Predicted effects of mutations in a minibinder against the arginine repressor

Target, the arginine repressor: MSKHERHNAIRELIAQRPIASQDELRRKLVRRGFDVTQATLSRDIHELRIYKGPGGYALPNGNGHDEQDDLPDVDEVMSSFGLKVKQAQNQLVLVTTAGSAQPVALAIDHEDWPEVVGTLAGDDTVLIICPDQKRATVLAERLEKIIG

Starting minibinder: GDPVEIRVSAAVTPNRFIFRLQARQGDRPLDIVFRLKRDPGQPPDVIAQMRESQGLFLSYLDLDADYYEEAGDSPEMLAFYRDVFAAARELFSQ

Predicted structure:
């Protein structure tokens, strides 16, 4: 059995269903014919950078941007790092200071505003997806007031 | 030119699907995070919901590079984005 085949099986198992414990994951691997110990599986999890989220094991994100326990206030983040908002149909392009798009997007996402369906963040730009053009306009005005 | 390294990841929280695309070509990094509200009324098939949300993420990666990111307008940068997004689409389809 190759390490590569075992790693692929791990990725498949955690993508199929929430798995809450390492022992559950090991048992499912054994059922697929992989003879794996807890020690080996612990090393595999570390090597694959798999982490345990609220819904079980998940593939890596590589930083703390999915952390949810001490999010900054959206007014503070937008006033500190937000630069400009432009609207395109039902979408907003929010320009931030360099390197700030990720924490800004996280703060906006956490607010659970009905005007926000999702966010896509790079380095200095956040794309905000709204349900329609009217709600995008409402949100653009709100964000512009905060940026000031 | 330089080899392109690409890593994709997905995470699920009670309220969100989170997708991340990390790429590097030489000293040229790319790190994109997409967070999408999760429908809490559909928990019995989290994998199906995740697959649908991956499709949405991939369609927004096809946005004009100028619109998504205010990077340079050089042909090399546009080719980099296109190659990375095509590879990400293939990796997520597995």
């Amino acid at each position: 059995m190759s390490k590569h085949e075992r790693h692929n099986a791990i990725r498949e198992l955690i993508a199929q269903r929430p798995i809450a414990s390492q022992d559950e994951l090991r048992r499912k691997l054994v059922r697929r014919g992989f003879d794996v110990t807890q020690a080996t599986l612990s090393r595999d999890i570390h090597e694959l950078r798999i982490y345990k989220g609220p819904g079980g094991y998940a593939l890596p994100n590589g930083n703390g941007h999915d952390e949810q326990d001490d999010l900054p206030d959206v007014d503070e983040v937008m006033s500190s790092f937000g630069l400009k908002v432009k609207q395109a149909q039902n979408q907003l392009v929010l320009v931030t200071t360099a390197g700030s798009a990720q924490p800004v997007a996280l703060a906006i996402d956490h607010e659970d505003w009905p005007e926000v369906v999702g966010t896509l963040a790079g380095d200095d730009t956040v794309l905000i997806i709204c349900p329609d053009q009217k709600r995008a306009t409402v949100l653009a005005e709100r964000l512009e007031k905060i940026i000031g | 030119g330089d080899p392109v390294e690409i890593r994709v990841s997905a995470a699920v929280t009670p309220n969100r699907f989170i997708f991340r695309l990390q790429a590097r070509q030489g000293d040229r990094p790319l790190d994109i995070v997409f967070r999408l509200k999760r429908d809490p009324g559909q928990p019995p098939d989290v994998i199906a919901q995740m697959r649908e949300s991956q499709g949405l993420f991939l369609s927004y990666l096809d946005l004009d590079a100028d619109y998504y990111e205010e990077a340079g307008d050089s042909p090399e940068m546009l080719a980099f984005y296109r190659d990375v997004f095509a590879a990400a689409r293939e990796l997520f389809s597995q």

All structures and effects on binding described here were inferred by computation, not measured.

1. The first candidate, p.Ala11Glu/p.Phe34Val, had a strongly positive predicted effect relative to the starting design and became the incumbent. On binder strand 3, Phe34 had rested against target Thr119, Leu120 and Ile129, whereas valine reached only Leu120. Position 11, on strand 1, made no persistent contact with either side chain. The binder shifted, bringing its Leu56 against target Ile129 and moving its Tyr60 from Ile129 onto target Leu120 and Thr125. Binder Leu36 and Tyr67 left target Val117 and Val93, respectively. The smaller side chain may have let helix 1 settle more favourably, although neither mutation was tested alone.

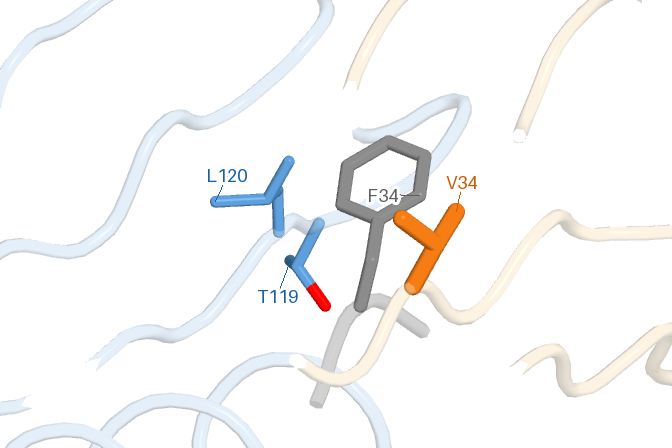
The p.Phe34Val site by target Thr119 and Leu120, with the old binder overlaid on the new pose, the old side chain gray, the new one orange and target residues blue. Each close-up shows one of several predicted models, with close polar atoms joined by dashes; the text goes by what most predictions agree on, which may be fewer bonds.

2. For p.Phe57Val, the predicted effect was positive, and the mutation was carried forward. Both side chains, on binder helix 1, only grazed target Leu120, so the local contacts did not explain the gain. The pose changed again, however, and binder Leu63 met target Val93, suggesting an indirect benefit from the reduced bulk.

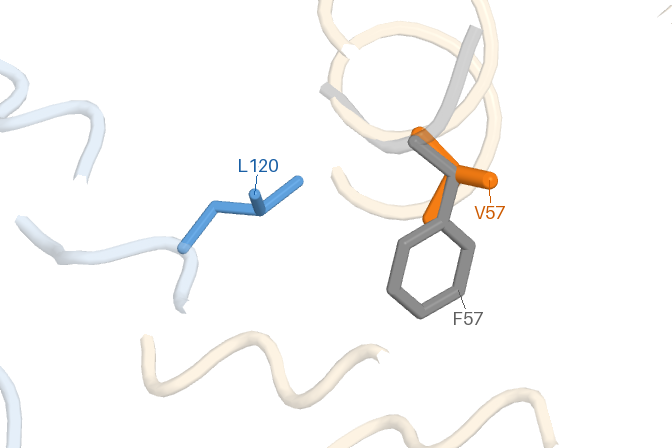
The p.Phe57Val site beside target Leu120, with the old binder superimposed on the new pose.

3. The mutation p.Ile32Met was predicted to be neutral and was not retained. Methionine preserved the hydrophobic contact between this strand 3 position and target Leu120. In a shifted pose, binder Tyr60 hydrogen-bonded to the backbone of target Thr125, and binder Tyr67 lay against target Lys86 and Val93, but these additions brought no evident advantage.

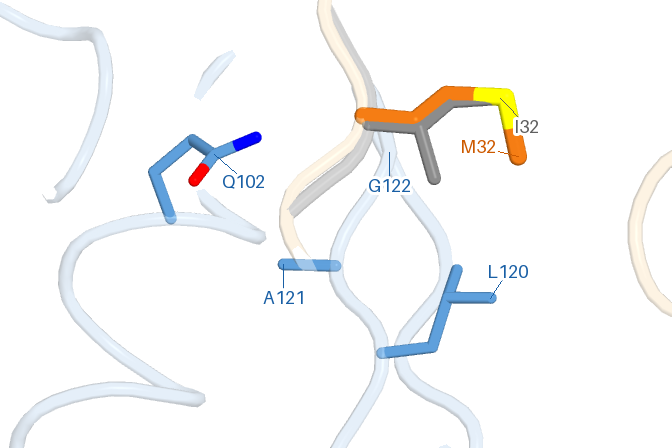
The p.Ile32Met site near target Gln102, Leu120, Ala121 and Gly122, with the old binder overlaid on the new pose.

4. With p.Arg16His/p.Lys37Asn, the predicted effect was strongly negative, and the incumbent stood. Arg16, on binder strand 2, had formed salt bridges with target Asp109 and Asp112. Lys37, on strand 3, had lain against target Asp112, Val116 and Val117 and hydrogen-bonded to the target backbone at Trp113, Val116 and Val117. The candidate could not be placed reliably on the target, so its contacts were unknown. Removing both positive charges beside an acidic patch might have contributed, but the cause remained unresolved.

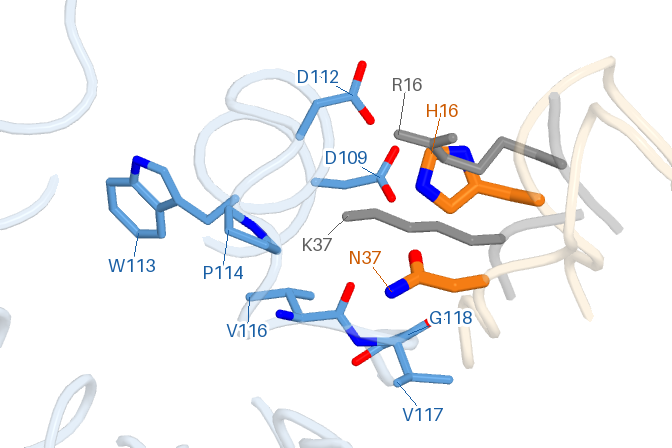
The p.Arg16His/p.Lys37Asn candidate overlaid on the earlier pose, near target Asp109, Asp112, Trp113, Val116 and Val117.

5. The combination p.Ile47Ala/p.Ser59Glu/p.Asp64Lys gave a positive predicted effect and became the incumbent. All three positions lay on binder helix 1. Asp64 had sat near the similarly charged target Asp124, and lysine replaced that likely repulsion with a salt bridge. Glu59 formed a hydrogen bond to target Gln91, where the shorter serine had made no lasting contact, while position 47 remained unengaged. Either new polar interaction could have accounted for the gain.

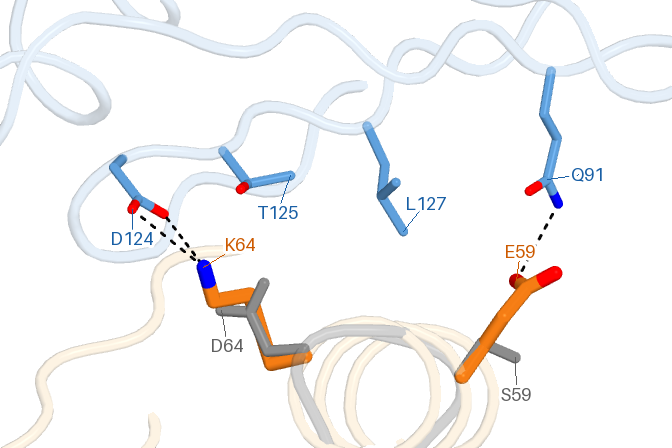
The p.Ser59Glu/p.Asp64Lys sites with target Gln91, Asp124, Thr125 and Leu127.

6. The candidate p.Lys37Leu/p.Tyr60Ile was strongly negative in predicted effect and was set aside. Binder Leu37 kept the backbone pairing with target Val117 but lost lysine's contacts with Asp112, Trp113 and Val116. On the binder helix, Ile60 still touched target Leu120 and Thr125 but exchanged Gly122 for Leu127. Binder Arg16 also lost its close packing against target Asp109. Losing the broad aromatic ring may have been costly, though this could not be separated from the change at position 37.

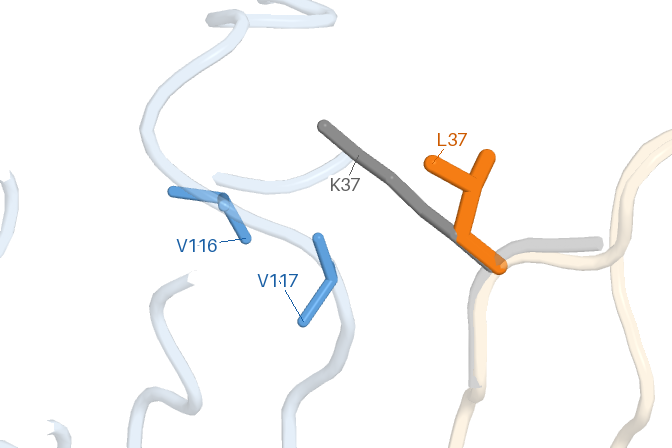
The p.Lys37Leu site by target Val116 and Val117, with the old binder superimposed on the new pose.

7. Introducing p.Val33Met had a neutral predicted effect, leaving the incumbent in place. Like valine, methionine on binder strand 3 leaned against target Gln102 and paired with the backbone of Ala121. A bond between main chains requires no particular side chain, which probably explained the tolerance.

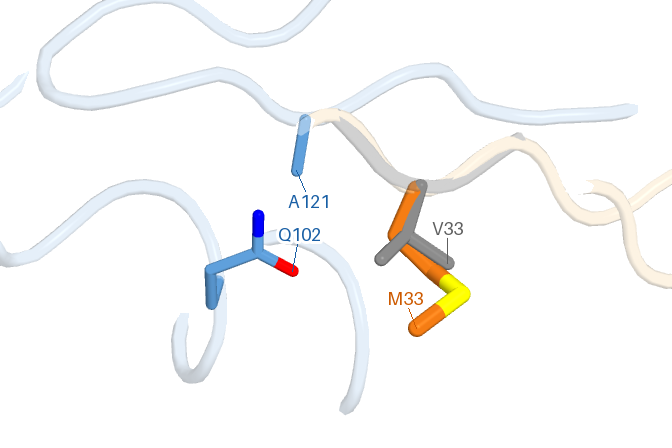
The p.Val33Met site with target Gln102 and Ala121.

8. For p.Arg35Tyr/p.Glu59Arg, the predicted effect was negative, and neither mutation was kept. On binder strand 3, Tyr35 reproduced arginine's contact with target Asp109 and its backbone bond to Thr119. On the helix, Arg59 merely brushed target Gln91, to which glutamate had hydrogen-bonded. That lost bond offered the more visible explanation, although the tyrosine may also have contributed.

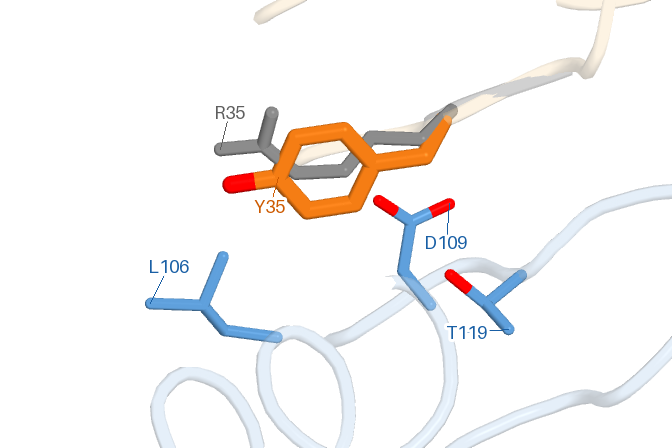
The p.Arg35Tyr site with target Leu106, Asp109 and Thr119.

9. The pair p.Arg16Tyr/p.Lys37Val was neutral in the prediction and was not adopted. Binder Tyr16 gave up the salt bridges but still lay against target Asp109 and bonded to its backbone. Binder Val37 retained only the packing and backbone pairing with target Val117. Neither positive charge therefore appeared essential, and charge loss alone was unlikely to explain candidate 4.

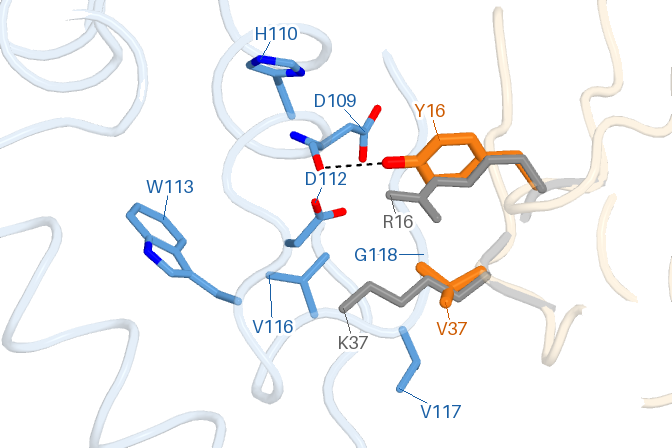
The p.Arg16Tyr/p.Lys37Val sites near target Asp109, Asp112, Trp113, Val116 and Val117.

10. With p.Val33Gln, the predicted effect was neutral, and the incumbent remained. Glutamine lost valine's contact with target Gln102 but maintained the backbone bond to Ala121, while binder Arg35 gained a salt bridge to target Asp109. The main chain again seemed to matter more than the side chain at position 33.

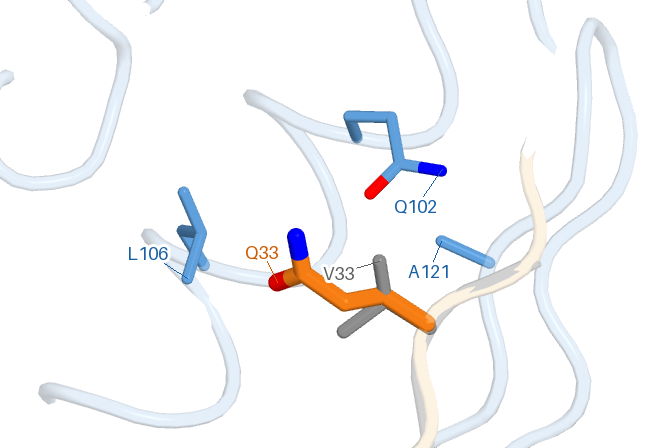
The p.Val33Gln site near target Gln102, Leu106 and Ala121, with the old binder overlaid on the new pose.

11. The candidate p.Val33Trp/p.Val34Phe/p.Lys37Tyr had a negative predicted effect and was discarded. Along binder strand 3, Trp33 kept valine's contacts, Phe34 covered target Gly118 and Thr119 as well as Leu120, and Tyr37 held only the backbone bond to target Val117. Binder Leu36 also met Val117, and binder Tyr60 bonded to the target backbone at Gly122 and Thr125. These gains did not explain the decline. A penalty for bulk at position 34 would have agreed with candidate 1, but that mutation was not isolated.

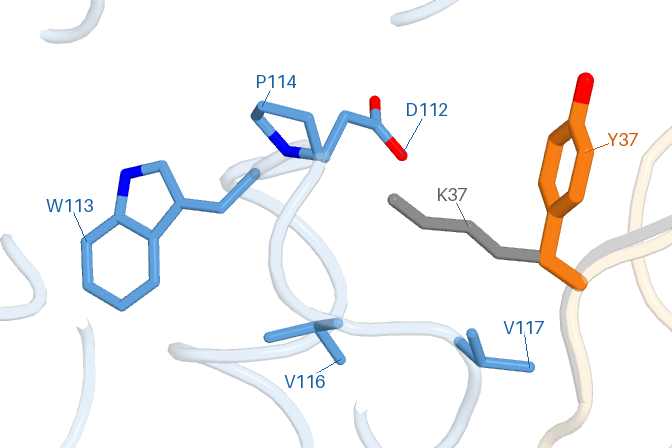
The p.Lys37Tyr site with target Asp112, Trp113, Pro114, Val116 and Val117.

12. For p.Val34Ala/p.Val57Ile, the predicted effect was neutral, so both valines stayed. Binder Ala34 still reached target Leu120, and Ile57 rested against that leucine where valine had only skimmed it. Binder Lys64 added a hydrogen bond to target Thr125. A small residue seemed sufficient at position 34, though the larger one at 57 may have compensated.

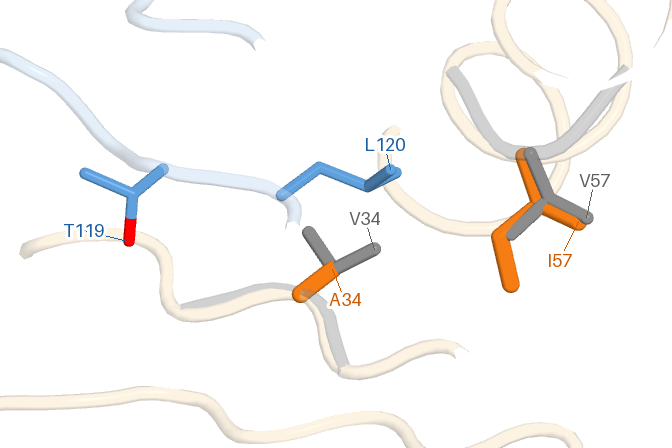
The p.Val34Ala/p.Val57Ile sites with target Thr119 and Leu120.

13. The combination p.Val12Ala/p.Asp39Pro/p.Ser53Ala was predicted to be neutral and did not displace the incumbent. These binder positions lay on strand 1, a loop and helix 1, respectively. None engaged the target consistently before or after mutation, in keeping with the outcome.

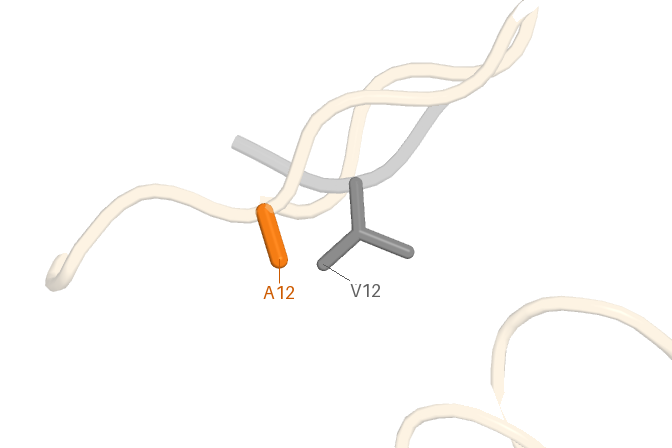
The p.Val12Ala site, with no target residue near enough to be drawn.

14. With p.Lys37Ile/p.Leu56Val/p.Glu59Met, the predicted effect was strongly negative, and the candidate was rejected. The binder moved, and its Ile37 lost all of lysine's interactions, including the backbone pairing with target Val117, and only grazed Asp109. On the binder helix, position 56 switched from target Ile129 to Leu120, while Met59 replaced the hydrogen bond to target Gln91 with glancing contacts at Gln91 and Leu127. Disruption of both strand and helix was a plausible cause, with no single mutation identifiable as responsible.

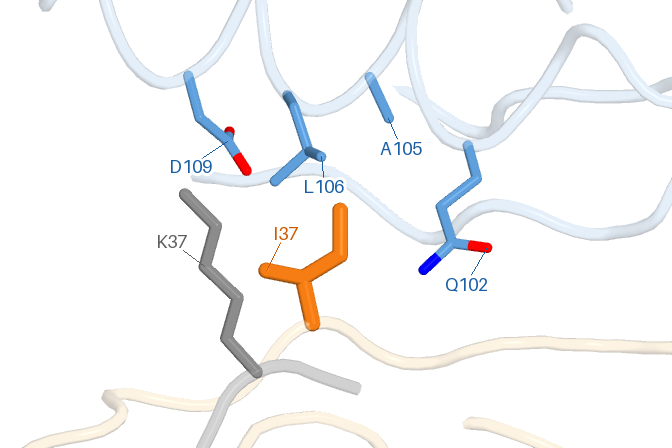
The p.Lys37Ile site near target Gln102, Ala105, Leu106 and Asp109, with the old binder superimposed on the new pose.

15. The pair p.Asp31His/p.Lys37Gly had a neutral predicted effect and was not carried forward. On binder strand 3, His31 preserved the bond from its backbone to target Gln102. Gly37 lost lysine's side-chain contacts yet remained paired with target Val117. This suggested that the lysine side chain was dispensable, and pointed indirectly towards p.Tyr60Ile as a liability in candidate 6.

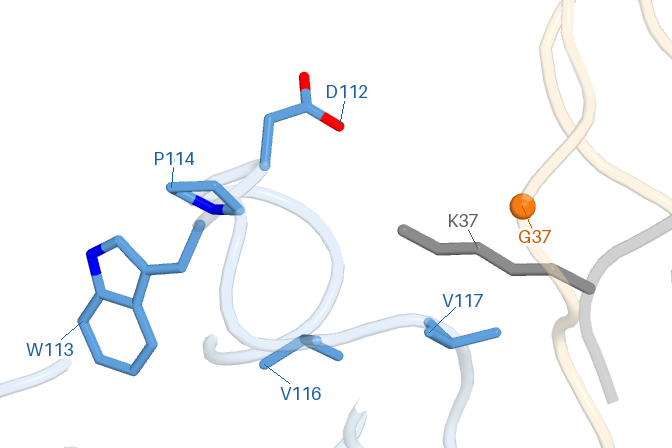
The p.Lys37Gly site with target Asp112, Trp113, Pro114, Val116 and Val117.

The best design overall was candidate 5, which carried p.Ala11Glu/p.Phe34Val/p.Ile47Ala/p.Phe57Val/p.Ser59Glu/p.Asp64Lys. The combined predicted effect relative to the start was strongly positive, and the interface was modelled with confidence.

Final sequence: GDPVEIRVSAEVTPNRFIFRLQARQGDRPLDIVVRLKRDPGQPPDVAAQMRESQGLVLEYLDLKADYYEEAGDSPEMLAFYRDVFAAARELFSQ

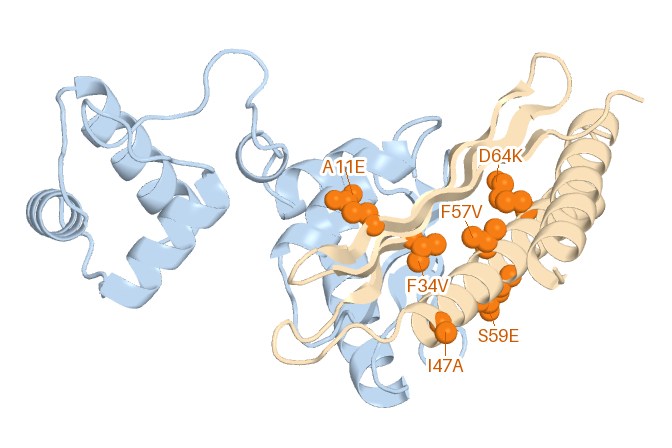
The whole final complex, with the target pale blue, the binder pale orange and side chains that differ from the start shown as orange spheres.

Against this target, the predictions favoured a binder strand whose backbone at positions 33, 35 and 37 paired with target Ala121, Thr119 and Val117. Around target Leu120, they favoured hydrophobic binder residues: isoleucine or methionine at 32, valine or alanine at 34, valine or isoleucine at 57, and probably tyrosine at 60. Binder Leu56 and Leu63 extended this surface to target Ile129 and Val93. The preferred polar partners were binder Glu59 for target Gln91 and binder Lys64 for target Asp124, with arginine or tyrosine at binder position 16 against target Asp109. Binder position 33 tolerated methionine and glutamine, and position 37 accepted valine and glycine, although its other replacements all occurred in poorer candidates.

The predictions argued against aromatic bulk at binder position 57 and possibly 34, an acidic residue facing target Asp124, and changes that broke the hydrogen bond to target Gln91 or the pairing with Val117. Most of these preferences were inferred from mutations made in combination and so remained tentative.